The target is a bacterial Pleckstrin homology domain-containing protein, with the sequence: MFKGIKIVGLVEETVGKNEERYGFLIQDNETVQLEYKTIRDMLILTNKRLISIDIQGLRGKKAEFFCLPYSKITAFAVETAGTFDLDAEFKIWASGLGELEYQFLKGTDVKKIATLLSSDL

The binder is an antibody Fv, with the starting sequence: VH: QVQLVQSGAEVKKPGASVKVSCKAFGYTFTEGVIHWVRQAPGQGLEWVGWISPNSGGTNYAQKFQGRVTMTRDTSISTAYMELSRLRSDDTAVYYCARRQPPLFEIDIWGQGTMVTVSS VL: DIQMTQSPSSVSASVGDRVTIACRASESIVDFLNWYQQRPGKAPQLLIYAADALQSGVPSRFSGSGSGTDFTLTINSLQPEDFATYYCQQDLDTVRTFGGGTKLEIK

Folding the sequences together gives this model.
Amino acid sequence: MFKGIKIVGLVEETVGKNEERYGFLIQDNETVQLEYKTIRDMLILTNKRLISIDIQGLRGKKAEFFCLPYSKITAFAVETAGTFDLDAEFKIWASGLGELEYQFLKGTDVKKIATLLSSDL
Amino acid sequence: QVQLVQSGAEVKKPGASVKVSCKAFGYTFTEGVIHWVRQAPGQGLEWVGWISPNSGGTNYAQKFQGRVTMTRDTSISTAYMELSRLRSDDTAVYYCARRQPPLFEIDIWGQGTMVTVSS
Amino acid sequence: DIQMTQSPSSVSASVGDRVTIACRASESIVDFLNWYQQRPGKAPQLLIYAADALQSGVPSRFSGSGSGTDFTLTINSLQPEDFATYYCQQDLDTVRTFGGGTKLEIK
């Protein structure tokens, strides 16, 4: 049963900087537009889909690769840093799934994500 | 069956350039980046940079920025490292290496290419 | 760049001995630490990844431990083929750095 996704501490990276970690997932006609990471985990936004990579535990070397086509997103919400907020927050809902939550370090321009999703929806 | 095969030894004079090739066999060339690592005689390992076969994107160690150029030709599954303005302290064995993403436990190194820079 | 410091630079030991090699990172690399073995005249070979995971085909006498900044490679009951140089390497940063190496010699 899917329990949603929550990744905290995302930092924006230059697109391609961490391609070693995710490049095997990218299709020939697919272009990475935005790239974020924590120490272990990643959030990648392409021209076609959201990819989140959740690396669980060292033993067994497991990772979960979650792919969400933009066409399957029903809603998203962005909370930018306010006077009292330390982080920016981005939430996504898709049909049949729970909430997906991505939190970013203070100062991250999450409006780029909203702009990307709005242009592709 | 998975392997990386490098071009043969080179002898160069100071100021010249060298281009080392690295041909991949037995896997989909675009699935992982190619790293270049060198080792001067009797010395340790030094990372030079990597190239993505998929995008052609590169990342170089600061020491080599401006002197190294990494390229690839996906039609023949081959990566290249070119080092210009050679100096005698560039004498080393140059390795290409591929490590799959953290989920794959294959570590593949080429056999190494000796580059000797002498007058 | 993240600096990697290995100690000792060399070790003399006999077949059957237990050897421990240390590696320290200049900042936390969590568990993004690999160990390589290089026999004379050969390319390096991956021995341990993610600080403590043995690469396929590596004998169980090799083990790794540590997290953060301090890591160790342990070889229990040395065999003749274990006399080689060992390198630690961090891969937290896309810019990779290696330790200076530890040469393991026959006593």
């Amino acid at each position: 049963m899917f329990k949603g996704i929550k990744i905290v501490g995302l930092v924006e990276e230059t697109v391609g900087k961490n391609e070693e970690r995710y490049g095997f997932l990218i299709q020939d006609n697919e272009t990475v537009q935005l790239e974020y990471k924590t120490i272990r985990d990643m959030l990648i936004l392409t021209n076609k889909r959201l990819i989140s990579i959740d690396i669980q535990g060292l033993r067994g070397k497991k990772a979960e690769f979650f792919c969400l086509p933009y066409s399957k997103i029903t809603a998203f919400a962005v909370e930018t840093a306010g006077t009292f907020d330390l982080d920016a927050e981005f939430k996504i809902w898709a049909s049949g799934l729970g909430e997906l939550e991505y939190q970013f370090l203070k100062g991250t321009d999450v409006k780029k994500i909203a702009t990307l999703l709005s242009s592709d929806l | 069956q998975v392997q990386l095969v490098q071009s043969g030894a080179e002898v160069k004079k100071p100021g010249a350039s060298v281009k080392v090739s690295c041909k991949a066999f037995g896997y989909t060339f675009t699935e992982g980046v190619i790293h270049w690592v060198r080792q001067a005689p009797g010395q340790g390992l030094e990372w030079v940079g990597w190239i993505s076969p998929n995008s052609g994107g590169t990342n170089y160690a600061q020491k080599f920025q401006g002197r190294v150029t990494m390229t690839r030709d996906t039609s023949i599954s081959t990566a290249y490292m070119e080092l210009s303005r050679l100096r005698s302290d560039d004498t080393a064995v140059y390795y290409c290496a591929r490590r799959q993403p953290p989920l794959f436990e294959i570590d593949i190194w080429g056999q190494g290419t000796m580059v000797t820079v002498s007058s | 760049d993240i600096q990697m410091t290995q100690s000792p630079s060399s070790v003399s030991a006999s077949v059957g001995d237990r050897v421990t090699i240390a590696c320290r990172a200049s900042e936390s690399i969590v568990d993004f630490l690999n160990w390589y073995q290089q026999r004379p005249g050969k390319a390096p070979q991956l021995l341990i990844y993610a600080a403590d995971a043995l690469q396929s085909g590596v004998p169980s006498r090799f083990s790794g431990s540590g997290s953060g900044t301090d890591f160790t490679l342990t070889i229990n009951s040395l065999q003749p083929e274990d006399f080689a140089t060992y390198y630690c390497q961090q891969d937290l940063d896309t810019v990779r750095t290696f330790g200076g190496g530890t040469k393991l010699e026959i006593k």

Binder residues are marked HC (heavy chain) or LC (light chain), and unmarked residues belong to the target. Numbering runs sequentially along each chain and follows no antibody scheme. All structures and binding effects here are computed predictions, not experimental measurements.

The site centres on a helical stretch of the target. At the start, HC Ser52 and HC Ser55 hydrogen-bond to Glu19. Glu20 lies against HC Val33, hydrogen-bonds to HC His35 and forms a salt bridge with LC Arg96. Nearby, LC Thr94 meets Lys17 and HC Pro101 meets Phe24. Target loops complete the site, with Ile39 and Arg40 facing CDR-L1 and Lys61 resting against LC Tyr49.

Round 1. Introduced into the binder, LC T94S gives a predicted affinity that is conserved. The CDR-L3 threonine leans on Lys17, whereas serine, a methyl group smaller, only grazes Lys17, Asn18 and Glu20. That methyl appears to contribute little here. The starting design remains the running best.

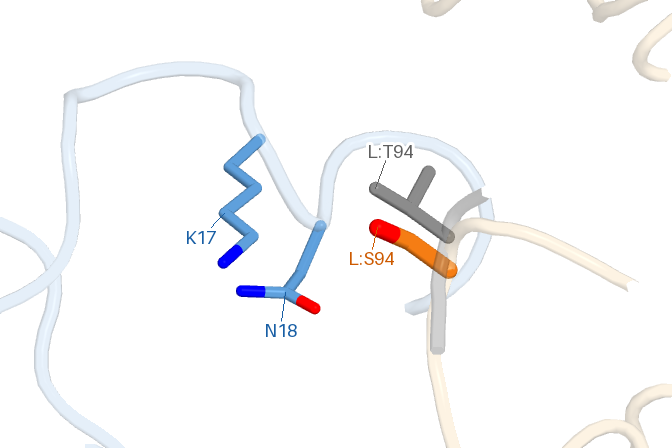
LC T94S is shown with the old side chain in gray, the new one in orange, and target Lys17 and Asn18 in blue. Only one of the repeated predictions is pictured each time, with dashes for its possible hydrogen bonds; a bond that most other predictions lack is treated as absent in the text.

Round 2. The HC L103Y/LC T94G change seems to do nothing to predicted binding. In CDR-H3, tyrosine settles against Lys61, which leucine hardly reaches, and HC Phe104 and HC Glu105 gain contacts with Ala63 and Lys61, respectively. Glycine gives up the packing against Lys17. These effects may cancel or may all be small, and neither mutation is kept.

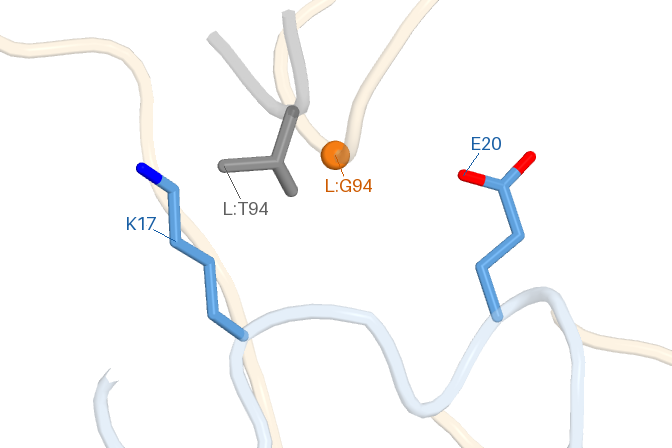
LC T94G is shown beside target Lys17 and Glu20.

Round 3. The HC V33T substitution is predicted to enhance affinity for the target. This CDR-H1 valine offers Glu20 only a nonpolar surface. Threonine has nearly the same shape and keeps the contact while adding a hydrogen bond. A polar partner for the glutamate probably outweighs the contact lost between LC Val30 and Ile39. This variant becomes the running best.

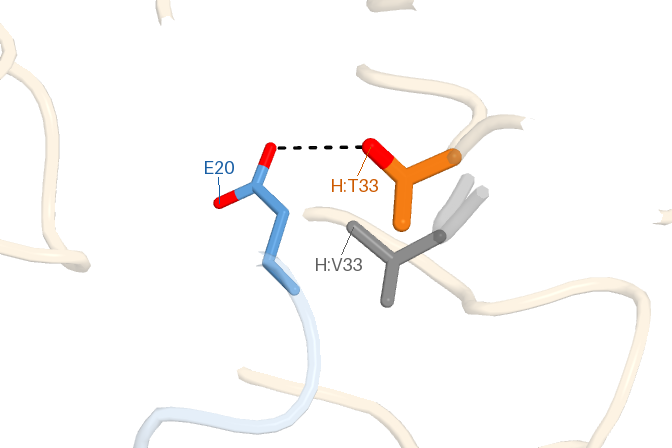
HC V33T is shown beside target Glu20.

Round 4. Should LC D31K/R96N be made, recognition of the target is expected to deteriorate. In the running best, LC Asp31 of CDR-L1 lies against Leu58, which lysine only brushes. In CDR-L3, asparagine loses the arginine's salt bridge to Glu20, and HC Arg99 loses its bond to the Glu20 backbone. Weaker engagement of Glu20 is a plausible cause, although the pair cannot separate the two mutations. Both are dropped.

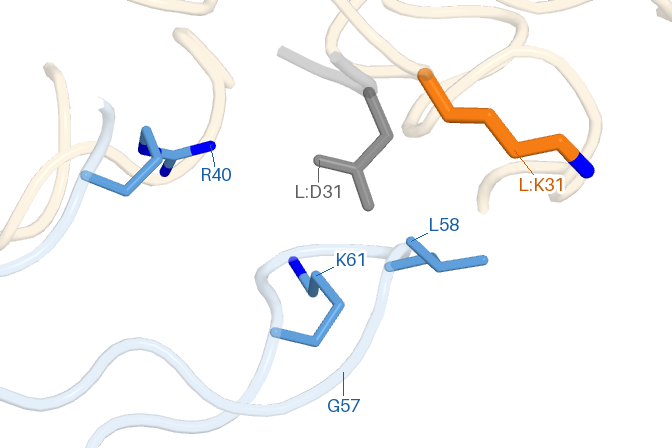
LC D31K is shown with target Arg40, Gly57, Leu58 and Lys61.

Round 5. Introduced together, HC R99Y/LC F32Q give a computed affinity that is about the same. The CDR-H3 arginine surrenders its salt bridge and backbone hydrogen bond to Glu20, but tyrosine lies along Glu20 and Arg21 and hydrogen-bonds to the latter. In CDR-L1, glutamine loses the ring's packing against Arg40, while HC Phe104 gains Ala63 and Phe65. The trade appears even, and the running best stands.

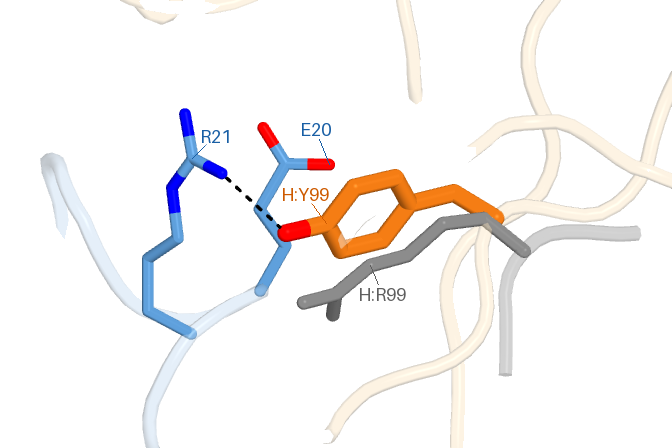
HC R99Y is shown with target Glu20 and Arg21.

Round 6. The LC R96L change seems to hurt predicted binding. Leucine cannot pair with the charge of Glu20 and finds no lasting contact. HC Arg99 again loses its bond to the Glu20 backbone, and HC Phe104 leaves Ile55. This single mutation isolates the value of LC Arg96, which probably both holds Glu20 and helps position CDR-H3. The arginine stays.

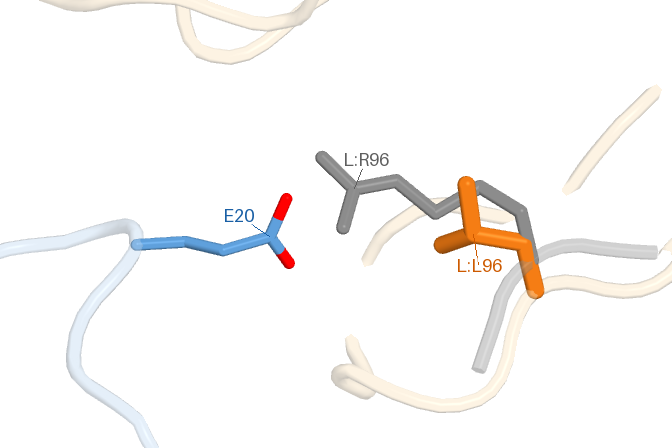
LC R96L is shown beside target Glu20.

Round 7. The HC F104I/LC V30I substitutions are predicted to be neutral with respect to affinity. Without its aromatic ring, HC position 104 lets go of Arg21 and Ile55. In CDR-L1, the longer isoleucine reaches Ile39 and Arg40 more fully than valine, and LC Asp52 gains a salt bridge with Lys61. Gains seem to offset losses, and neither mutation is carried forward.

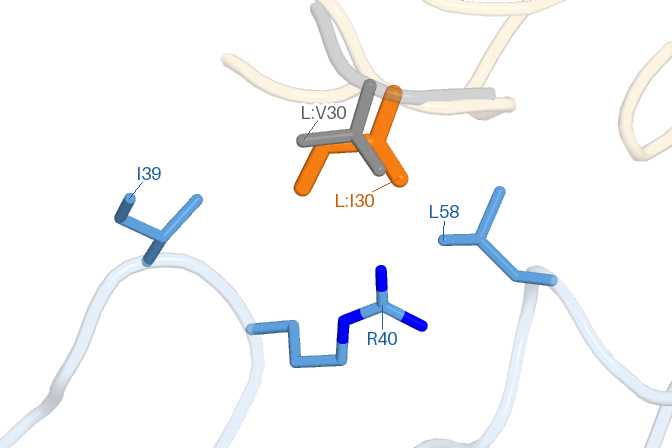
LC V30I is shown with target Ile39, Arg40 and Leu58.

Round 8. Should HC S55P be made, recognition of the target is expected to improve. This CDR-H2 position trades a hydrogen bond to Glu19 for packing against Glu19 and Gly23. HC Trp50 and HC Ser52 also close on Glu19, and HC Asn54 bonds to the Gly23 backbone, though HC Thr33 loses its hydrogen bond to Glu20. The compact ring may seat the whole loop more snugly on the helix. Proline joins HC Thr33 in the running best.

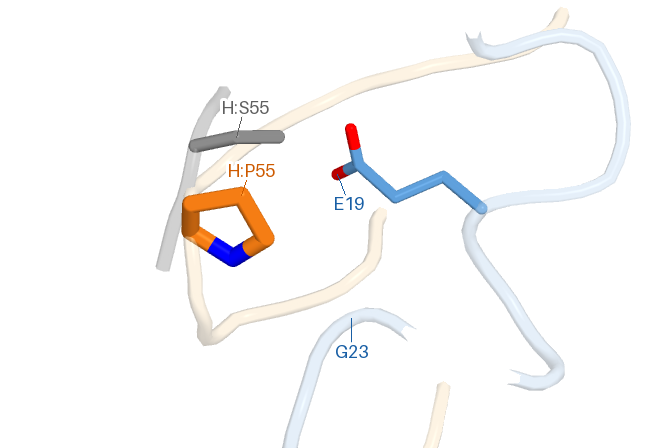
HC S55P is shown with target Glu19 and Gly23.

Round 9. Introduced into the binder, HC S52I/R99Q gives a predicted affinity that is compromised. Isoleucine touches both Glu19 and Glu20, but its CDR-H2 neighbours lose ground: HC Asn54 releases the backbone of Gly23 and Ile26, and HC Pro55 leaves Gly23. Glutamine keeps the bond to the Glu20 backbone but cannot form the salt bridge. Crowding, lost charge or both could be responsible, and the pair is discarded.

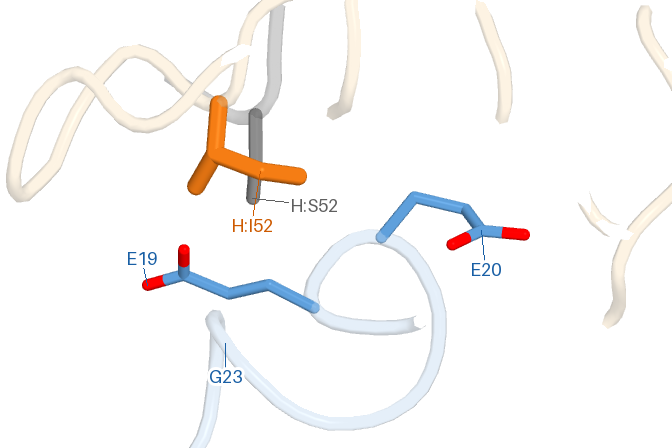
HC S52I is shown with target Glu19, Glu20 and Gly23.

Round 10. The HC P55S/LC T94A change seems to hurt predicted binding severely. Serine recovers its hydrogen bond to Glu19 but undoes the close CDR-H2 fit that came with proline. Alanine still meets Lys17, yet lacks the hydroxyl through which LC Thr94 now bonds to Glu20. Reversing round 8 probably explains part of the drop, and the missing hydroxyl may add to it. The running best is unchanged.

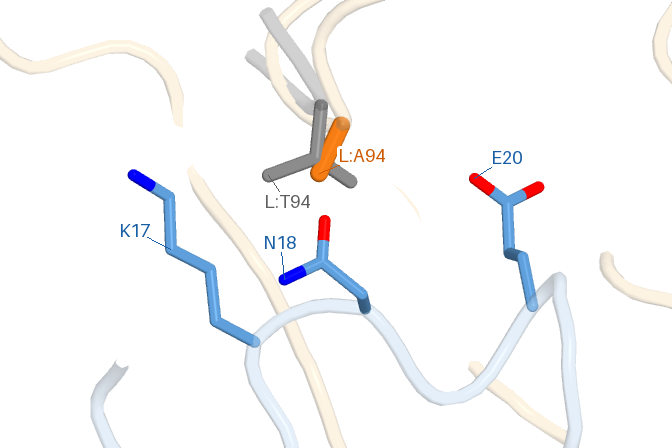
LC T94A is shown with target Lys17, Asn18 and Glu20.

Round 11. The HC L103R substitution is neutral with respect to modelled affinity. Leucine now rests against Lys61, while arginine rests against neighbouring Gly60 and forms no salt bridge. One loop contact replaces another, which suggests that this CDR-H3 position tolerates quite different side chains. The running best keeps leucine.

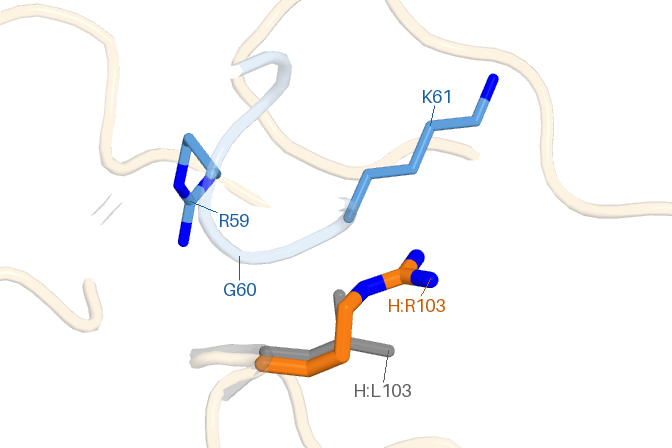
HC L103R is shown with target Arg59, Gly60 and Lys61.

Round 12. Should HC P55K/LC T94K be made, recognition is predicted to deteriorate sharply. The HC lysine runs along Glu19 and Ile26 and bonds to the backbone of Gln27 and Glu30, but lacks proline's contact with Gly23. The LC lysine loses the hydrogen bond to Glu20 and puts a positive charge beside Lys17. Long, flexible side chains may suit either position poorly, despite the new bonds. Neither is kept.

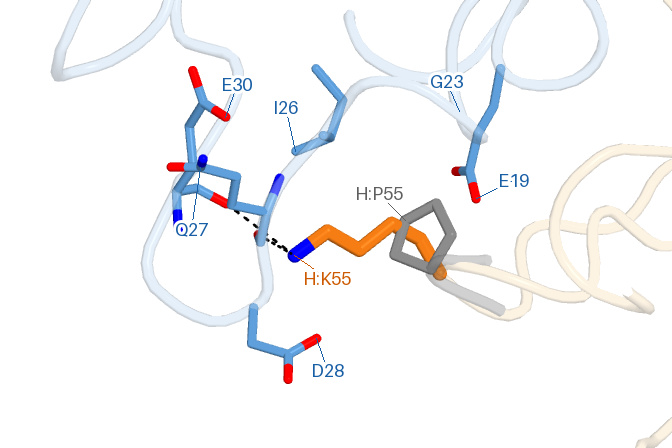
HC P55K is shown with target Glu19, Gly23, Ile26, Gln27 and Glu30.

Round 13. Introduced into the binder, HC G57L gives a lower predicted affinity. This CDR-H2 glycine makes a backbone hydrogen bond with Glu19. Leucine presses against Glu19 instead, and the binder shifts on the target, separating HC Thr33 from Glu20, HC Ser52 from Glu19 and HC Asn54 from Gly23. There appears to be little room for bulk here, so glycine stays.

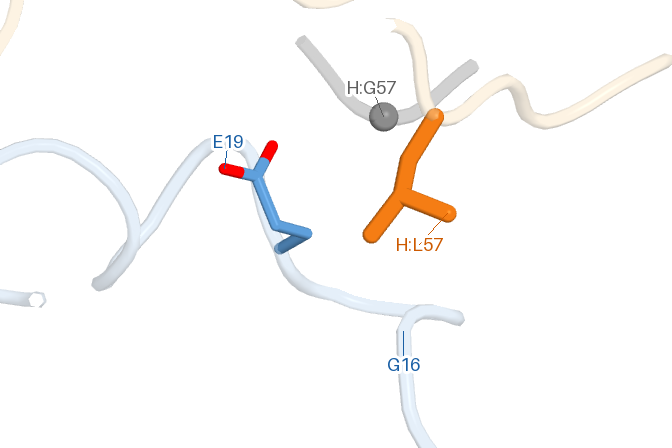
HC G57L is shown with target Gly16 and Glu19.

Round 14. The HC P101S change seems to make no difference to computed binding. Serine sits against Phe24 just as proline does, so this CDR-H3 contact apparently does not depend on the ring or its rigidity. The running best retains proline.

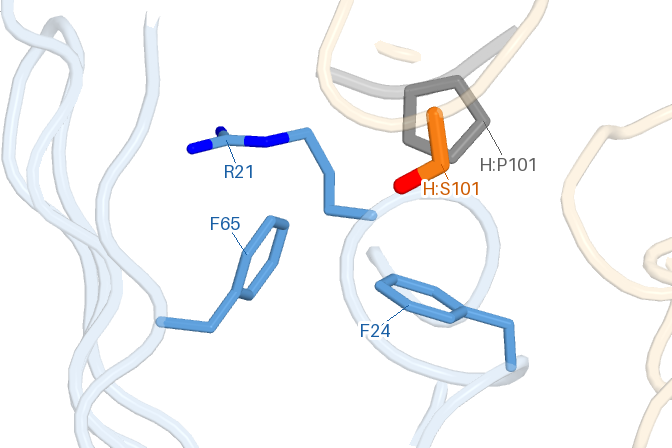
HC P101S is shown with target Arg21, Phe24 and Phe65.

Round 15. The HC N54S/F104Q substitutions reduce predicted affinity for the target. Asparagine bonds to the backbone of Gly23 and Ile26 and lies against Phe24, whereas the shorter serine only skims them. Glutamine loses the phenylalanine's contact with Arg21. Since the ring is lost without net cost in round 7, suspicion falls on the asparagine's removal, but neither round isolates a mutation. Both are set aside.

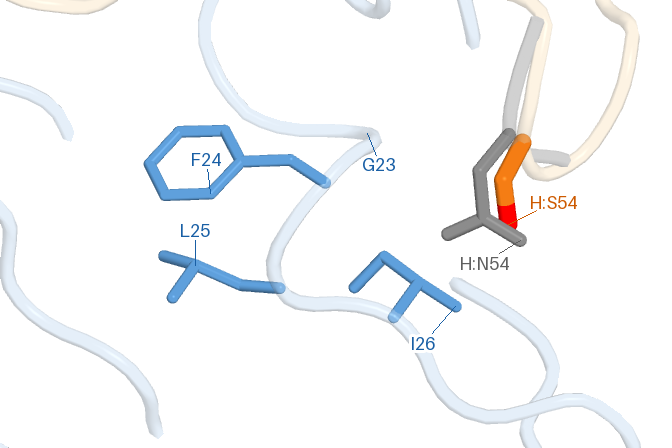
HC N54S is shown with target Gly23, Phe24, Leu25 and Ile26.

Round 16. Should HC P55T/L103R be made, recognition of the target is predicted to improve. Threonine hydrogen-bonds to Glu19 as serine does, fits against Glu19 and Gly23 as proline does, and also reaches Ile26. Arginine again exchanges Lys61 for Gly60, and LC Asp31 gains a backbone hydrogen bond with Arg59. Because HC L103R alone is neutral in round 11, threonine is the likelier source of the gain. Both mutations enter the running best.

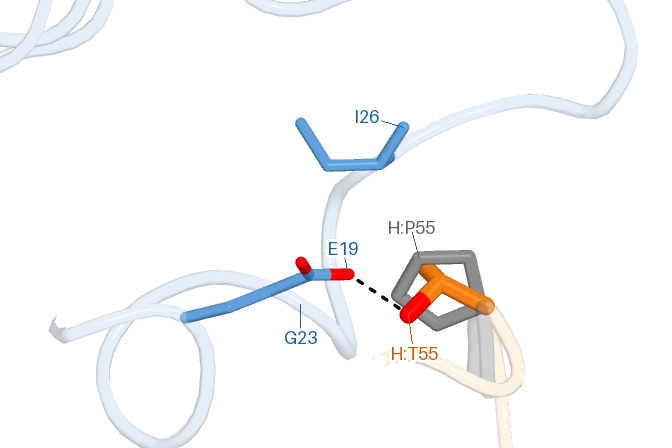
HC P55T is shown with target Glu19, Gly23 and Ile26.

Round 17. Introduced together, HC N59Q/LC V30I give a weaker predicted affinity. HC Asn59 in CDR-H2 bonds to the Lys17 backbone, while glutamine, a methylene longer, finds no stable partner. HC Trp50 also loses its packing against Asn18, and HC Thr55 against Glu19. The LC isoleucine reaches Ile39, as in round 7. A loosened CDR-H2 is a reasonable explanation, though neither mutation is tested alone. The pair is not kept.

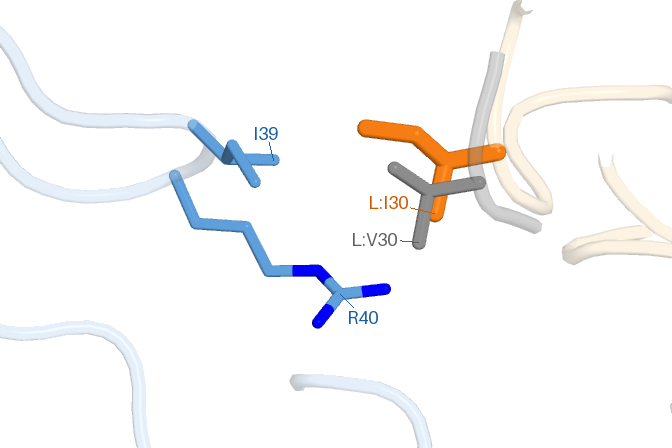
LC V30I is shown with target Ile39 and Arg40.

The best design overall comes from round 16. It carries HC V33T/S55T/L103R relative to the start and is predicted to bind far better, with a confidently modelled interface. Its sequence is: VH: QVQLVQSGAEVKKPGASVKVSCKAFGYTFTEGTIHWVRQAPGQGLEWVGWISPNTGGTNYAQKFQGRVTMTRDTSISTAYMELSRLRSDDTAVYYCARRQPPRFEIDIWGQGTMVTVSS VL: DIQMTQSPSSVSASVGDRVTIACRASESIVDFLNWYQQRPGKAPQLLIYAADALQSGVPSRFSGSGSGTDFTLTINSLQPEDFATYYCQQDLDTVRTFGGGTKLEIK

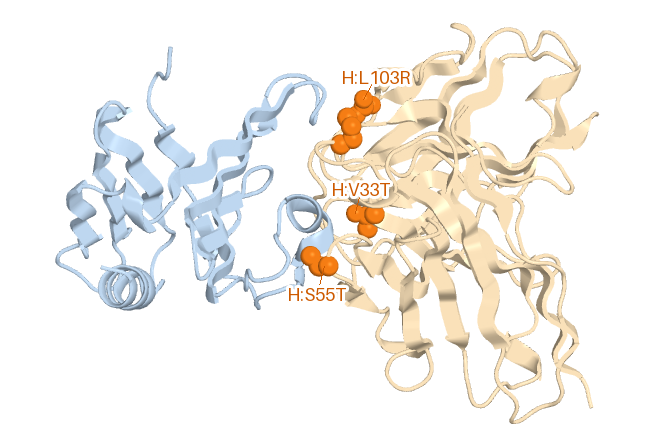
The final complex is shown with the target in pale blue, the binder in pale orange and the HC V33T/S55T/L103R side chains as orange spheres.

For this target, the predictions favor surrounding Glu20 with polar and positive partners. LC Arg96 and HC Thr33 have the clearest support, joined in the final model by HC His35, HC Arg99 and LC Thr94. They also favor a CDR-H2 that lies close to the helix. HC position 55 does best with a compact side chain that fits against Glu19 and Gly23, preferably threonine, which adds a hydrogen bond. On the less direct evidence of paired mutations, HC Asn54 and HC Asn59 seem to have the length needed to bond to the target backbone.

Against the target's loops, the final model uses the aromatic rings of HC Phe104, LC Phe32 and LC Tyr49, and pairs LC Asp31 with Arg40 and LC Asp91 with Arg59. HC positions 101 and 103 tolerate the replacements tried. The predictions argue against removing the charge at LC 96 or adding bulk at HC 57 and, more tentatively, against lysine at HC 55 or LC 94 and against resizing either CDR-H2 asparagine.